# A nanobody against a cyanobacterial pterin dehydratase

The target was 4a-hydroxytetrahydrobiopterin dehydratase from Cyanophyceae, a member of an enzyme family that helps recycle pterin cofactors. The site was a largely helical surface that mixed small, uncharged side chains with charged ones, many of them acidic.

Target sequence: MVLANKANSSPEDIGANLTPDEIKDSLGVLTGWDLVDGHHLHKAWTFQDFSSALDWVSHAGAICEKQGHHADFKLGWGYAEAITYTHQSEGLTRADIALATELDSIEGVDMS

Starting nanobody: EVQLVESGGGLVQAGGSLRLSCVASGIDFDSNGMAWYRQPPGNERDWVATIIRKKTNYADSVKGRFTVSRDNAKNTLYLQMNSLEPEDTATYYCWDTLYMIWGQGTLVTVSS

Co-folded model of the target and the binder:
Amino acid sequence: MVLANKANSSPEDIGANLTPDEIKDSLGVLTGWDLVDGHHLHKAWTFQDFSSALDWVSHAGAICEKQGHHADFKLGWGYAEAITYTHQSEGLTRADIALATELDSIEGVDMS
Amino acid sequence: EVQLVESGGGLVQAGGSLRLSCVASGIDFDSNGMAWYRQPPGNERDWVATIIRKKTNYADSVKGRFTVSRDNAKNTLYLQMNSLEPEDTATYYCWDTLYMIWGQGTLVTVSS
């Protein structure tokens, strides 16, 4: 289990945690994403080599910057993983679903 | 105000075809993940199909018979349903990943 960050800055509640039904409906749409410990979403992708995985993570990072919501990434030869949750709420909000949706939309990267 | 309005349902004989429409207003249609769900009488809502940009996914029970598509100029999501079976009888709903709202649904009844 990889826990990248602790939400302990002076955050304000800008979104409500998703209900169990909202999470279930979102996981129906988001193919390959898993709910871990009722706390975060996780997905892994495979690629032919390290360069392709790095390129994917670079595109994913740009999406995070555009949305103002950031996943944690793990990167290795032929794979990348993304973990998203809302630190301020210690769970999932609509921001996590929006991010996961756009990460699923990445095209033009050589995935295997 | 964000709204999703489904239409195109009706009564059709087994083996027939229908095309459902879902018109979206008040959302950024181009970037959303969109999906169709259905609720058979007396049952829970089940996922049917997803479209995220150009990527589509389908439930096993509808693969090869249903096609999801979108027309961004009209803010409209479509579900083309062919080779309909009585088990396809349900109220069909569209759903978006960003706002997580449901329309009123459109009833499809497939008679044998």

All structures and outcomes here were computed, and none was measured. Residues are numbered sequentially along each chain, without an antibody numbering scheme.

The site ran across the target's Glu22 to Val29 and Arg94 to Ser105, extending into neighboring loops. Each round altered the best design so far, called the reference.

## Round 1: T50I

With T50I in CDR2, predicted affinity fell steeply. The binder's Thr50 had rested against the target's Val29, but the variant could not be placed reliably. Isoleucine is larger and lacks threonine's hydroxyl, so the spot may have been too tight for it. The reference was kept.

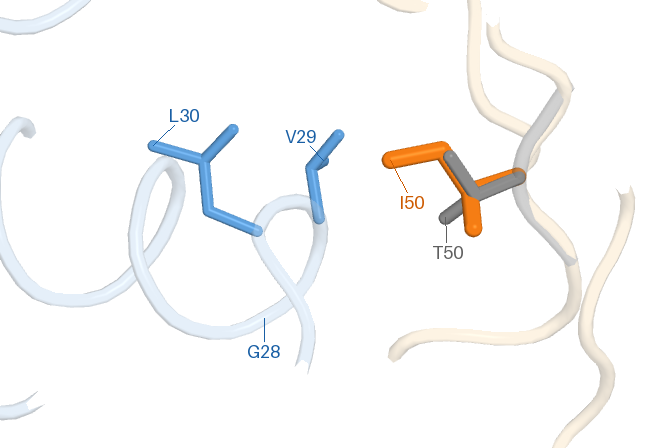
T50I overlaid on the earlier pose, with the old side chain gray, the new one orange and the target's Gly28, Val29 and Leu30 blue. Here and below, any dashes link polar atoms that lie close in one sampled model; some don't hold up in repeat predictions, and the text doesn't count them.

## Round 2: R53H/K55D/L98A

Computed binding went down sharply with R53H/K55D/L98A, and no dependable pose emerged. In CDR2, Arg53 had lain against the target's Ser105, while Lys55 hydrogen-bonded to the backbone of its Asp104 and Ile106. Leu98 in CDR3 had only grazed the target's Arg94 and Ala98. Trading positive charge for negative near an acidic surface was a plausible cause, though no single swap could be blamed.

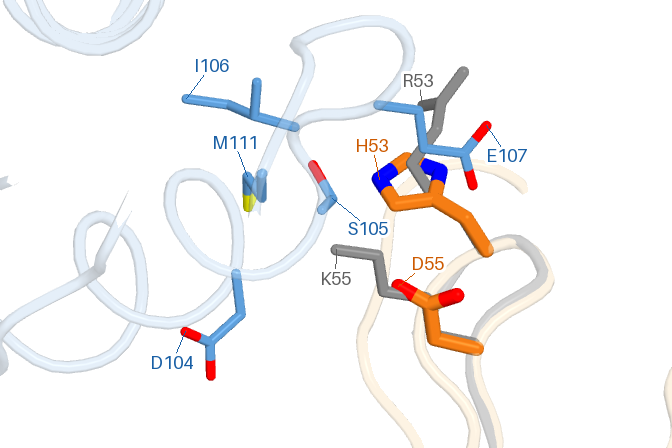
K55D and R53H overlaid on the earlier pose, near the target's Asp104, Ser105, Ile106 and Glu107.

## Round 3: R53D

R53D lowered predicted affinity. Arginine had touched the target's Ser105, whereas the aspartate variant had no trustworthy pose. A short, negative side chain may have both lost that contact and been repelled by the target's nearby Glu107.

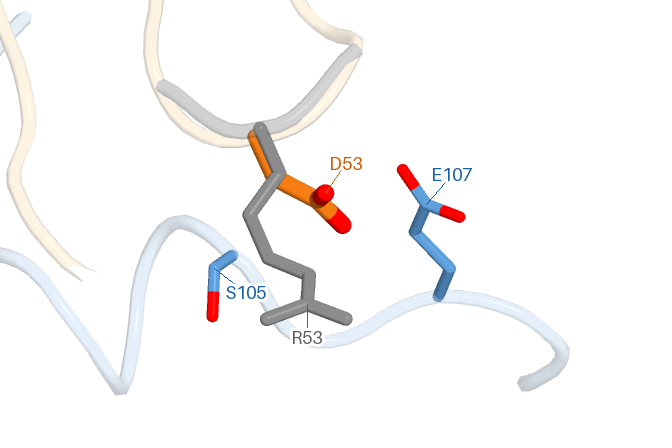
R53D overlaid on the earlier pose, beside the target's Ser105 and Glu107.

## Round 4: R53Y

R53Y left computed binding about level. Tyrosine preserved the contact with the target's Ser105 and also reached Glu107. Positive charge therefore seemed dispensable here if a large, neutral side chain covered the surface. The starting design remained the reference.

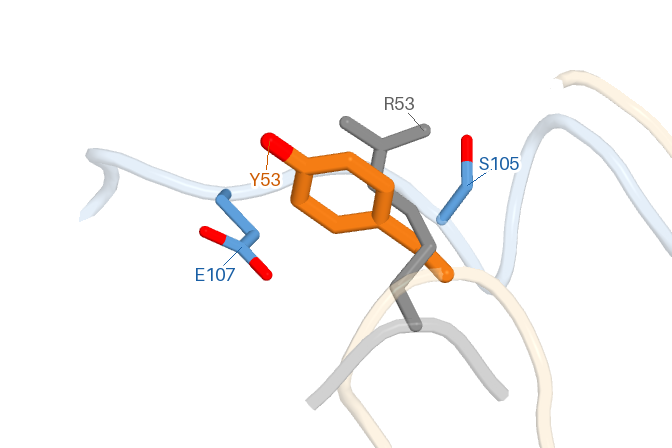
R53Y beside the target's Ser105 and Glu107.

## Round 5: I52R

After I52R in CDR2, predicted affinity fell a long way. Ile52 had nestled against the target's Thr101 and Ser105, and with arginine the placement became uncertain. Despite the acidic surroundings, a long, charged side chain probably fitted this close contact poorly. The swap was dropped.

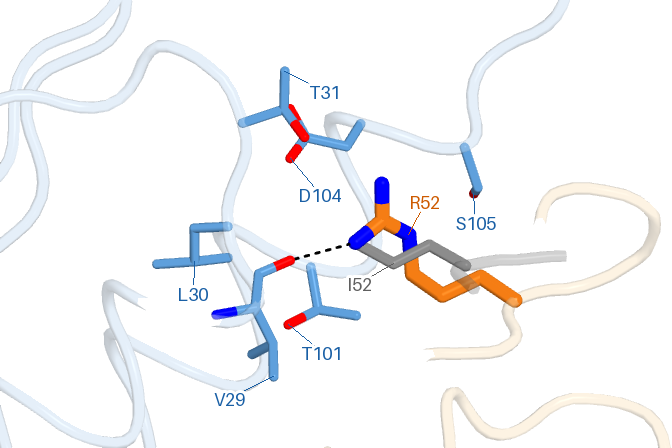
I52R near the target's Val29, Thr101, Asp104 and Ser105.

## Round 6: T97P/L98Y/M100F

The CDR3 swaps T97P/L98Y/M100F raised predicted affinity, and the variant became the reference. Thr97 had touched the target's Val29 and hydrogen-bonded to Thr101, while proline packed against both. Tyr98 settled on the target's Gln67 and Ala98, where leucine had made only glancing contact. Phe100 inherited methionine's partners, the target's Leu18, Glu22, Arg94 and Ile97.

The pose shifted, and framework Arg45 gained a salt bridge to the target's Asp25 and a backbone hydrogen bond to Lys24. The binder's Ile52 moved from the target's Thr101 to Asp104, whose backbone lost its bond to the binder's Lys55. A stiffer loop with broader aromatic faces may have helped, but the contributions could not be separated.

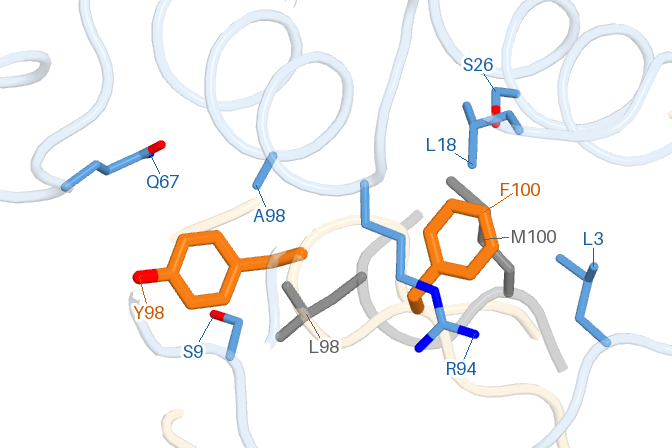
M100F and L98Y among the target's Leu18, Gln67, Arg94 and Ala98.

## Round 7: I52L

I52L sent computed binding down, and isoleucine was retained. Ile52 had touched the target's Asp104 and Ser105, but leucine reached only Ser105. The binder's Ala35, Arg53 and Asn57 lost contacts too. Since the two side chains are isomers, the result suggested that shape mattered beyond hydrophobicity.

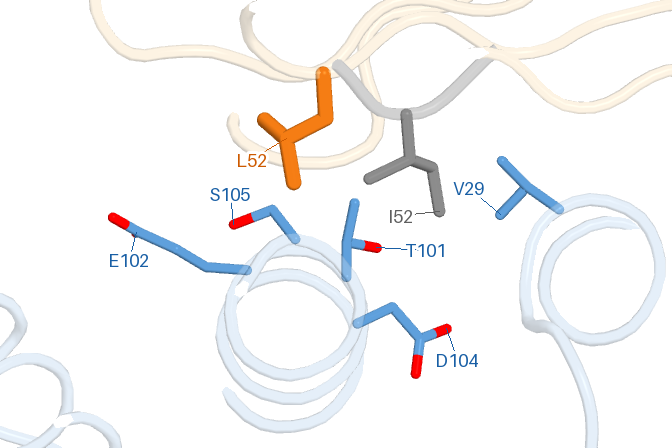
I52L near the target's Thr101, Asp104 and Ser105.

## Round 8: N32K

Predicted affinity hardly moved with N32K in CDR1. Neither asparagine nor lysine held a lasting contact with the target. The binder's Lys55 regained hydrogen bonds to the backbone of the target's Asp104 and Ile106, without evident benefit, and the reference stood.

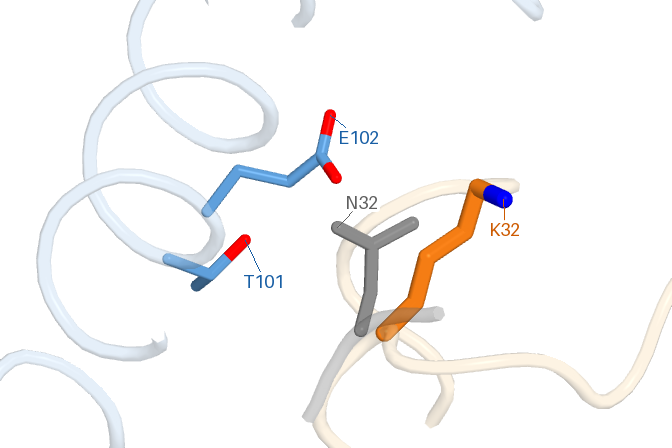
N32K near the target's Thr101 and Glu102.

## Round 9: W95K

W95K in CDR3 brought a large fall in predicted affinity. Tryptophan had covered the target's Ser26 and Val29, and the lysine variant found no convincing pose. A narrow, charged chain was presumably a poor substitute for a broad ring against the helix. Trp95 stayed.

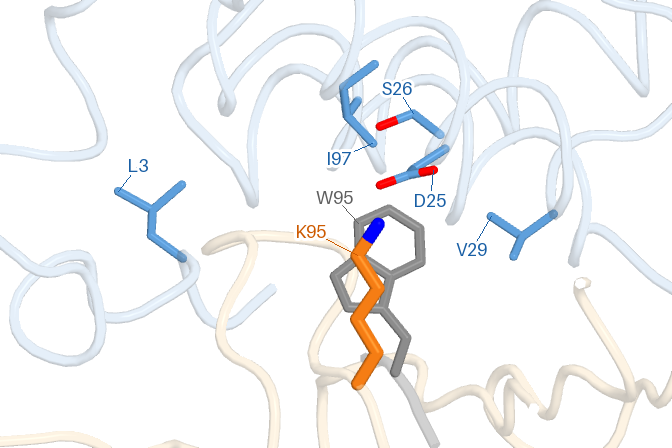
W95K beside the target's Asp25, Ser26 and Val29.

## Round 10: G33V

Computed binding went up with G33V in CDR1, and the swap was carried forward. Glycine had made no stable contact, whereas valine met the target's Thr101, probably filling vacant space with a compact, nonpolar group. As the pose adjusted, the binder's Asn32 reached the target's Ser105 and its Tyr98 reached Glu102. The binder's Trp47 lost a hydrogen bond to the target's Gly28 backbone, and Asn57 left the target's Thr31.

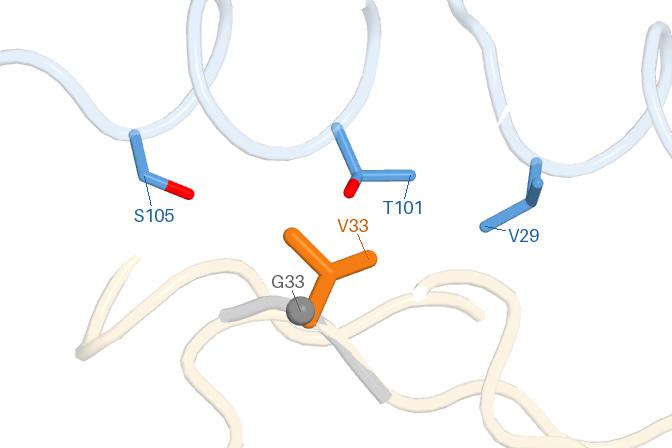
G33V near the target's Val29, Thr101 and Ser105.

## Round 11: K54S

K54S in CDR2 made little difference to computed binding. The pose moved, but neither side chain engaged the target consistently, which may explain the tolerance. The reference kept its lysine.

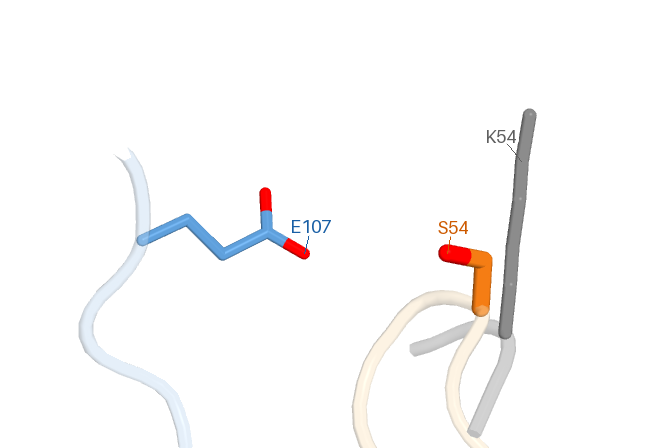
K54S near the target's Glu107.

## Round 12: T50I/I52L/F100L

Predicted affinity fell heavily with T50I/I52L/F100L, and the variant lacked a reliable pose. Thr50 had contacted the target's Val29, Ile52 its Asp104 and Ser105, and Phe100 the patch around its Leu18 and Ile97. T50I and I52L had each been harmful alone, so the result said little about leucine at position 100.

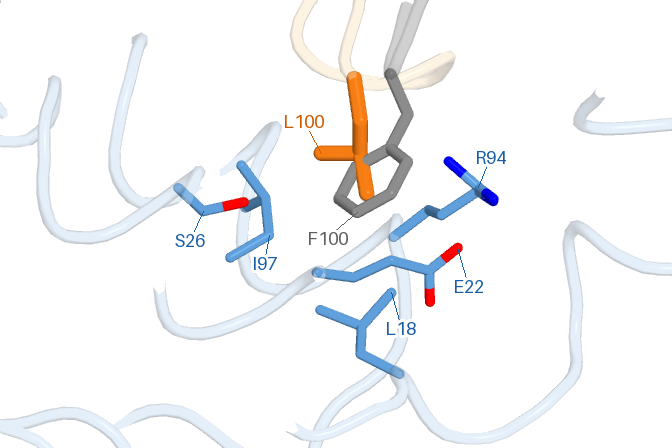
F100L among the target's Leu18, Glu22, Arg94 and Ile97.

## Round 13: P97T

P97T, a return to the starting residue, drove computed binding far down. Proline had touched the target's Val29 and Thr101, while threonine kept only Val29 and did not recover its original hydrogen bond. In the altered pose, the binder's Asn32, Ala35 and Arg45 lost contacts, although Arg53 gained a salt bridge to the target's Glu102.

This isolated the value of Pro97, at least in this background, and it was retained. Its ring may have both supplied packing and held CDR3 in a suitable shape.

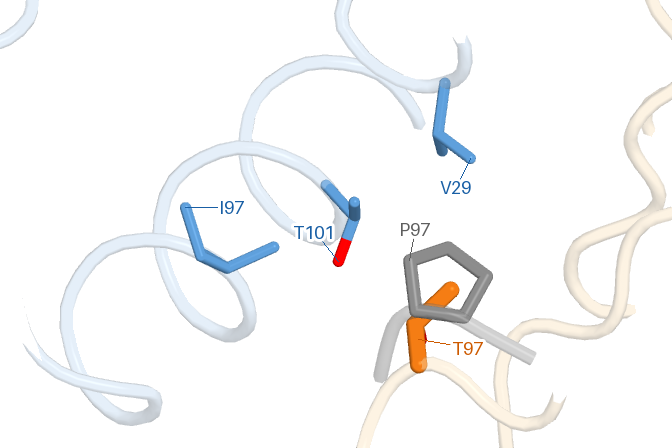
P97T near the target's Val29, Ile97 and Thr101.

## Round 14: N32G/T50I/R53T

With N32G/T50I/R53T, predicted affinity fell sharply and no pose could be trusted. Asn32 had leaned on the target's Ser105 and Thr50 on Val29. In the reference, Arg53 formed a hydrogen bond to the target's Ser105 backbone and a salt bridge to Glu107. Shortening positions 32 and 53 may have cost those contacts, but T50I alone could have accounted for the result.

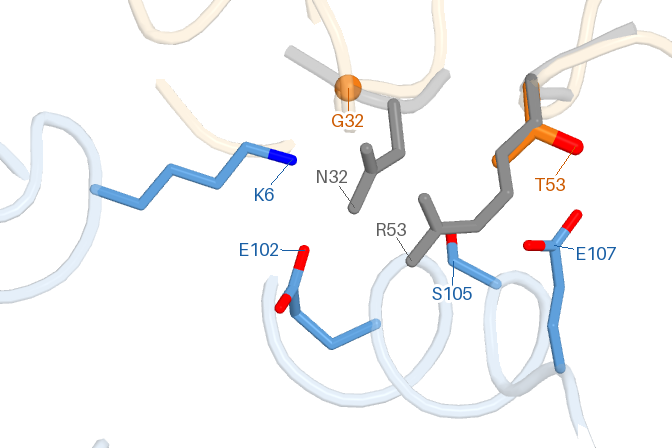
R53T and N32G overlaid on the earlier pose, near the target's Glu102, Ser105 and Glu107.

## Round 15: V33G/Y98L/F100M

Restoring starting residues through V33G/Y98L/F100M took computed binding down by a wide margin. Glycine only brushed the target's Thr101, where valine had packed. Leucine made a backbone hydrogen bond to the target's Arg94 but gave up tyrosine's contacts with Lys6, Pro11, Ala98 and Glu102. Methionine kept phenylalanine's partners except the target's Ile97, and the pose shifted.

Pro97 was evidently not enough by itself. Because position 33 also changed, the aromatic residues' share remained uncertain. The reference held.

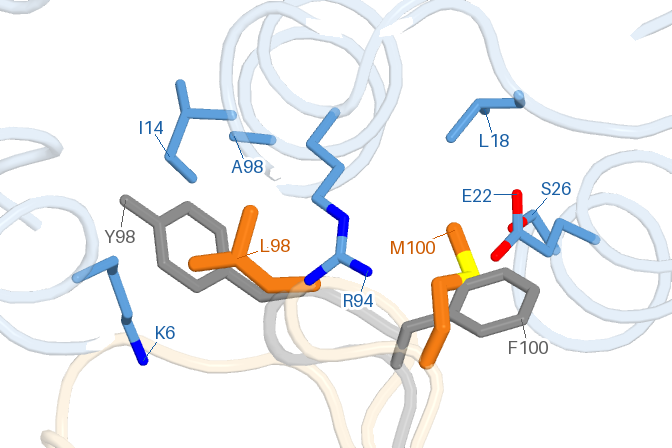
F100M and Y98L, with the old binder overlaid on the new pose, near the target's Lys6, Leu18, Arg94 and Ala98.

## Round 16: K55R

Predicted affinity rose with K55R in CDR2, making this variant the reference. Lys55 had no persistent contact by this stage, whereas arginine hydrogen-bonded to the backbone of the target's Asp104. Its longer reach and broad guanidinium group may have suited the helix end. Lysine had made a similar bond in round 8 without a gain, so that bond was an incomplete explanation.

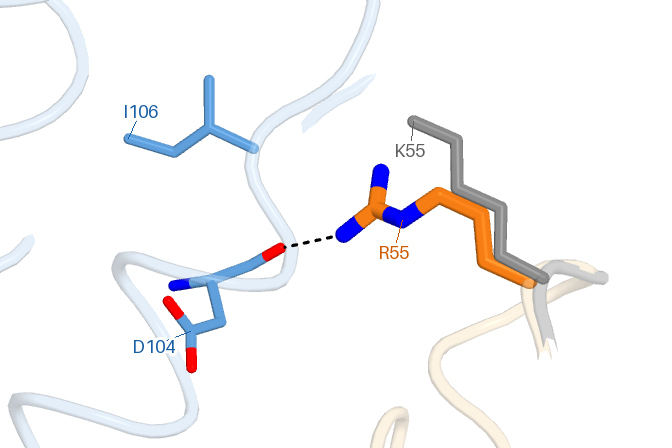
K55R beside the target's Asp104 and Ile106.

## The final design

The best design carried G33V/K55R/T97P/L98Y/M100F. Its predicted affinity was far above that of the starting nanobody, and its interface was modelled with confidence.

Final sequence: EVQLVESGGGLVQAGGSLRLSCVASGIDFDSNVMAWYRQPPGNERDWVATIIRKRTNYADSVKGRFTVSRDNAKNTLYLQMNSLEPEDTATYYCWDPYYFIWGQGTLVTVSS

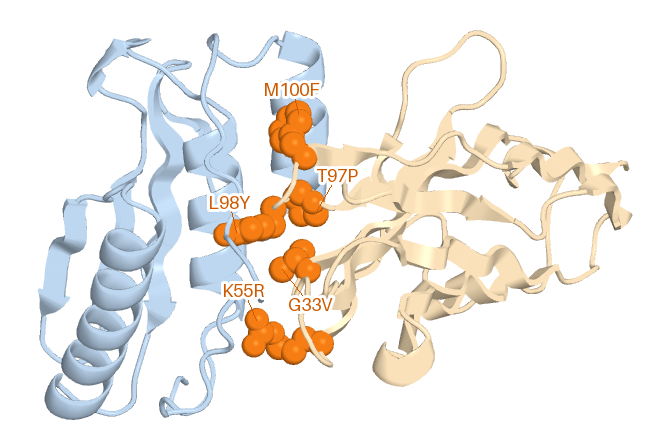
The final complex, with the target pale blue, the binder pale orange and side chains that differ from the start as orange spheres.

## What this target wants from a binder

The predictions favored close packing around the target's Val29 and Thr101: a broad ring at binder position 95, proline at 97, valine at 33 and a small threonine at 50. They also favored aromatic residues at 98 and 100, although these were tested only alongside other swaps. Framework Tyr37, Arg45, Asp46, Trp47 and Trp102 contacted the target's Lys24 to Val29 stretch but were never varied.

Along the target's Asp104 to Glu107, the predictions favored isoleucine at binder position 52, arginine at 55 and a large side chain at 53, where tyrosine matched arginine in the starting background. Lysine at 32 and serine at 54 were tolerated when those positions lay out of contact. The models argued against isoleucine at 50, leucine at 52, aspartate at 53, and positive charge at the packing positions 52 and 95, even on so acidic a surface.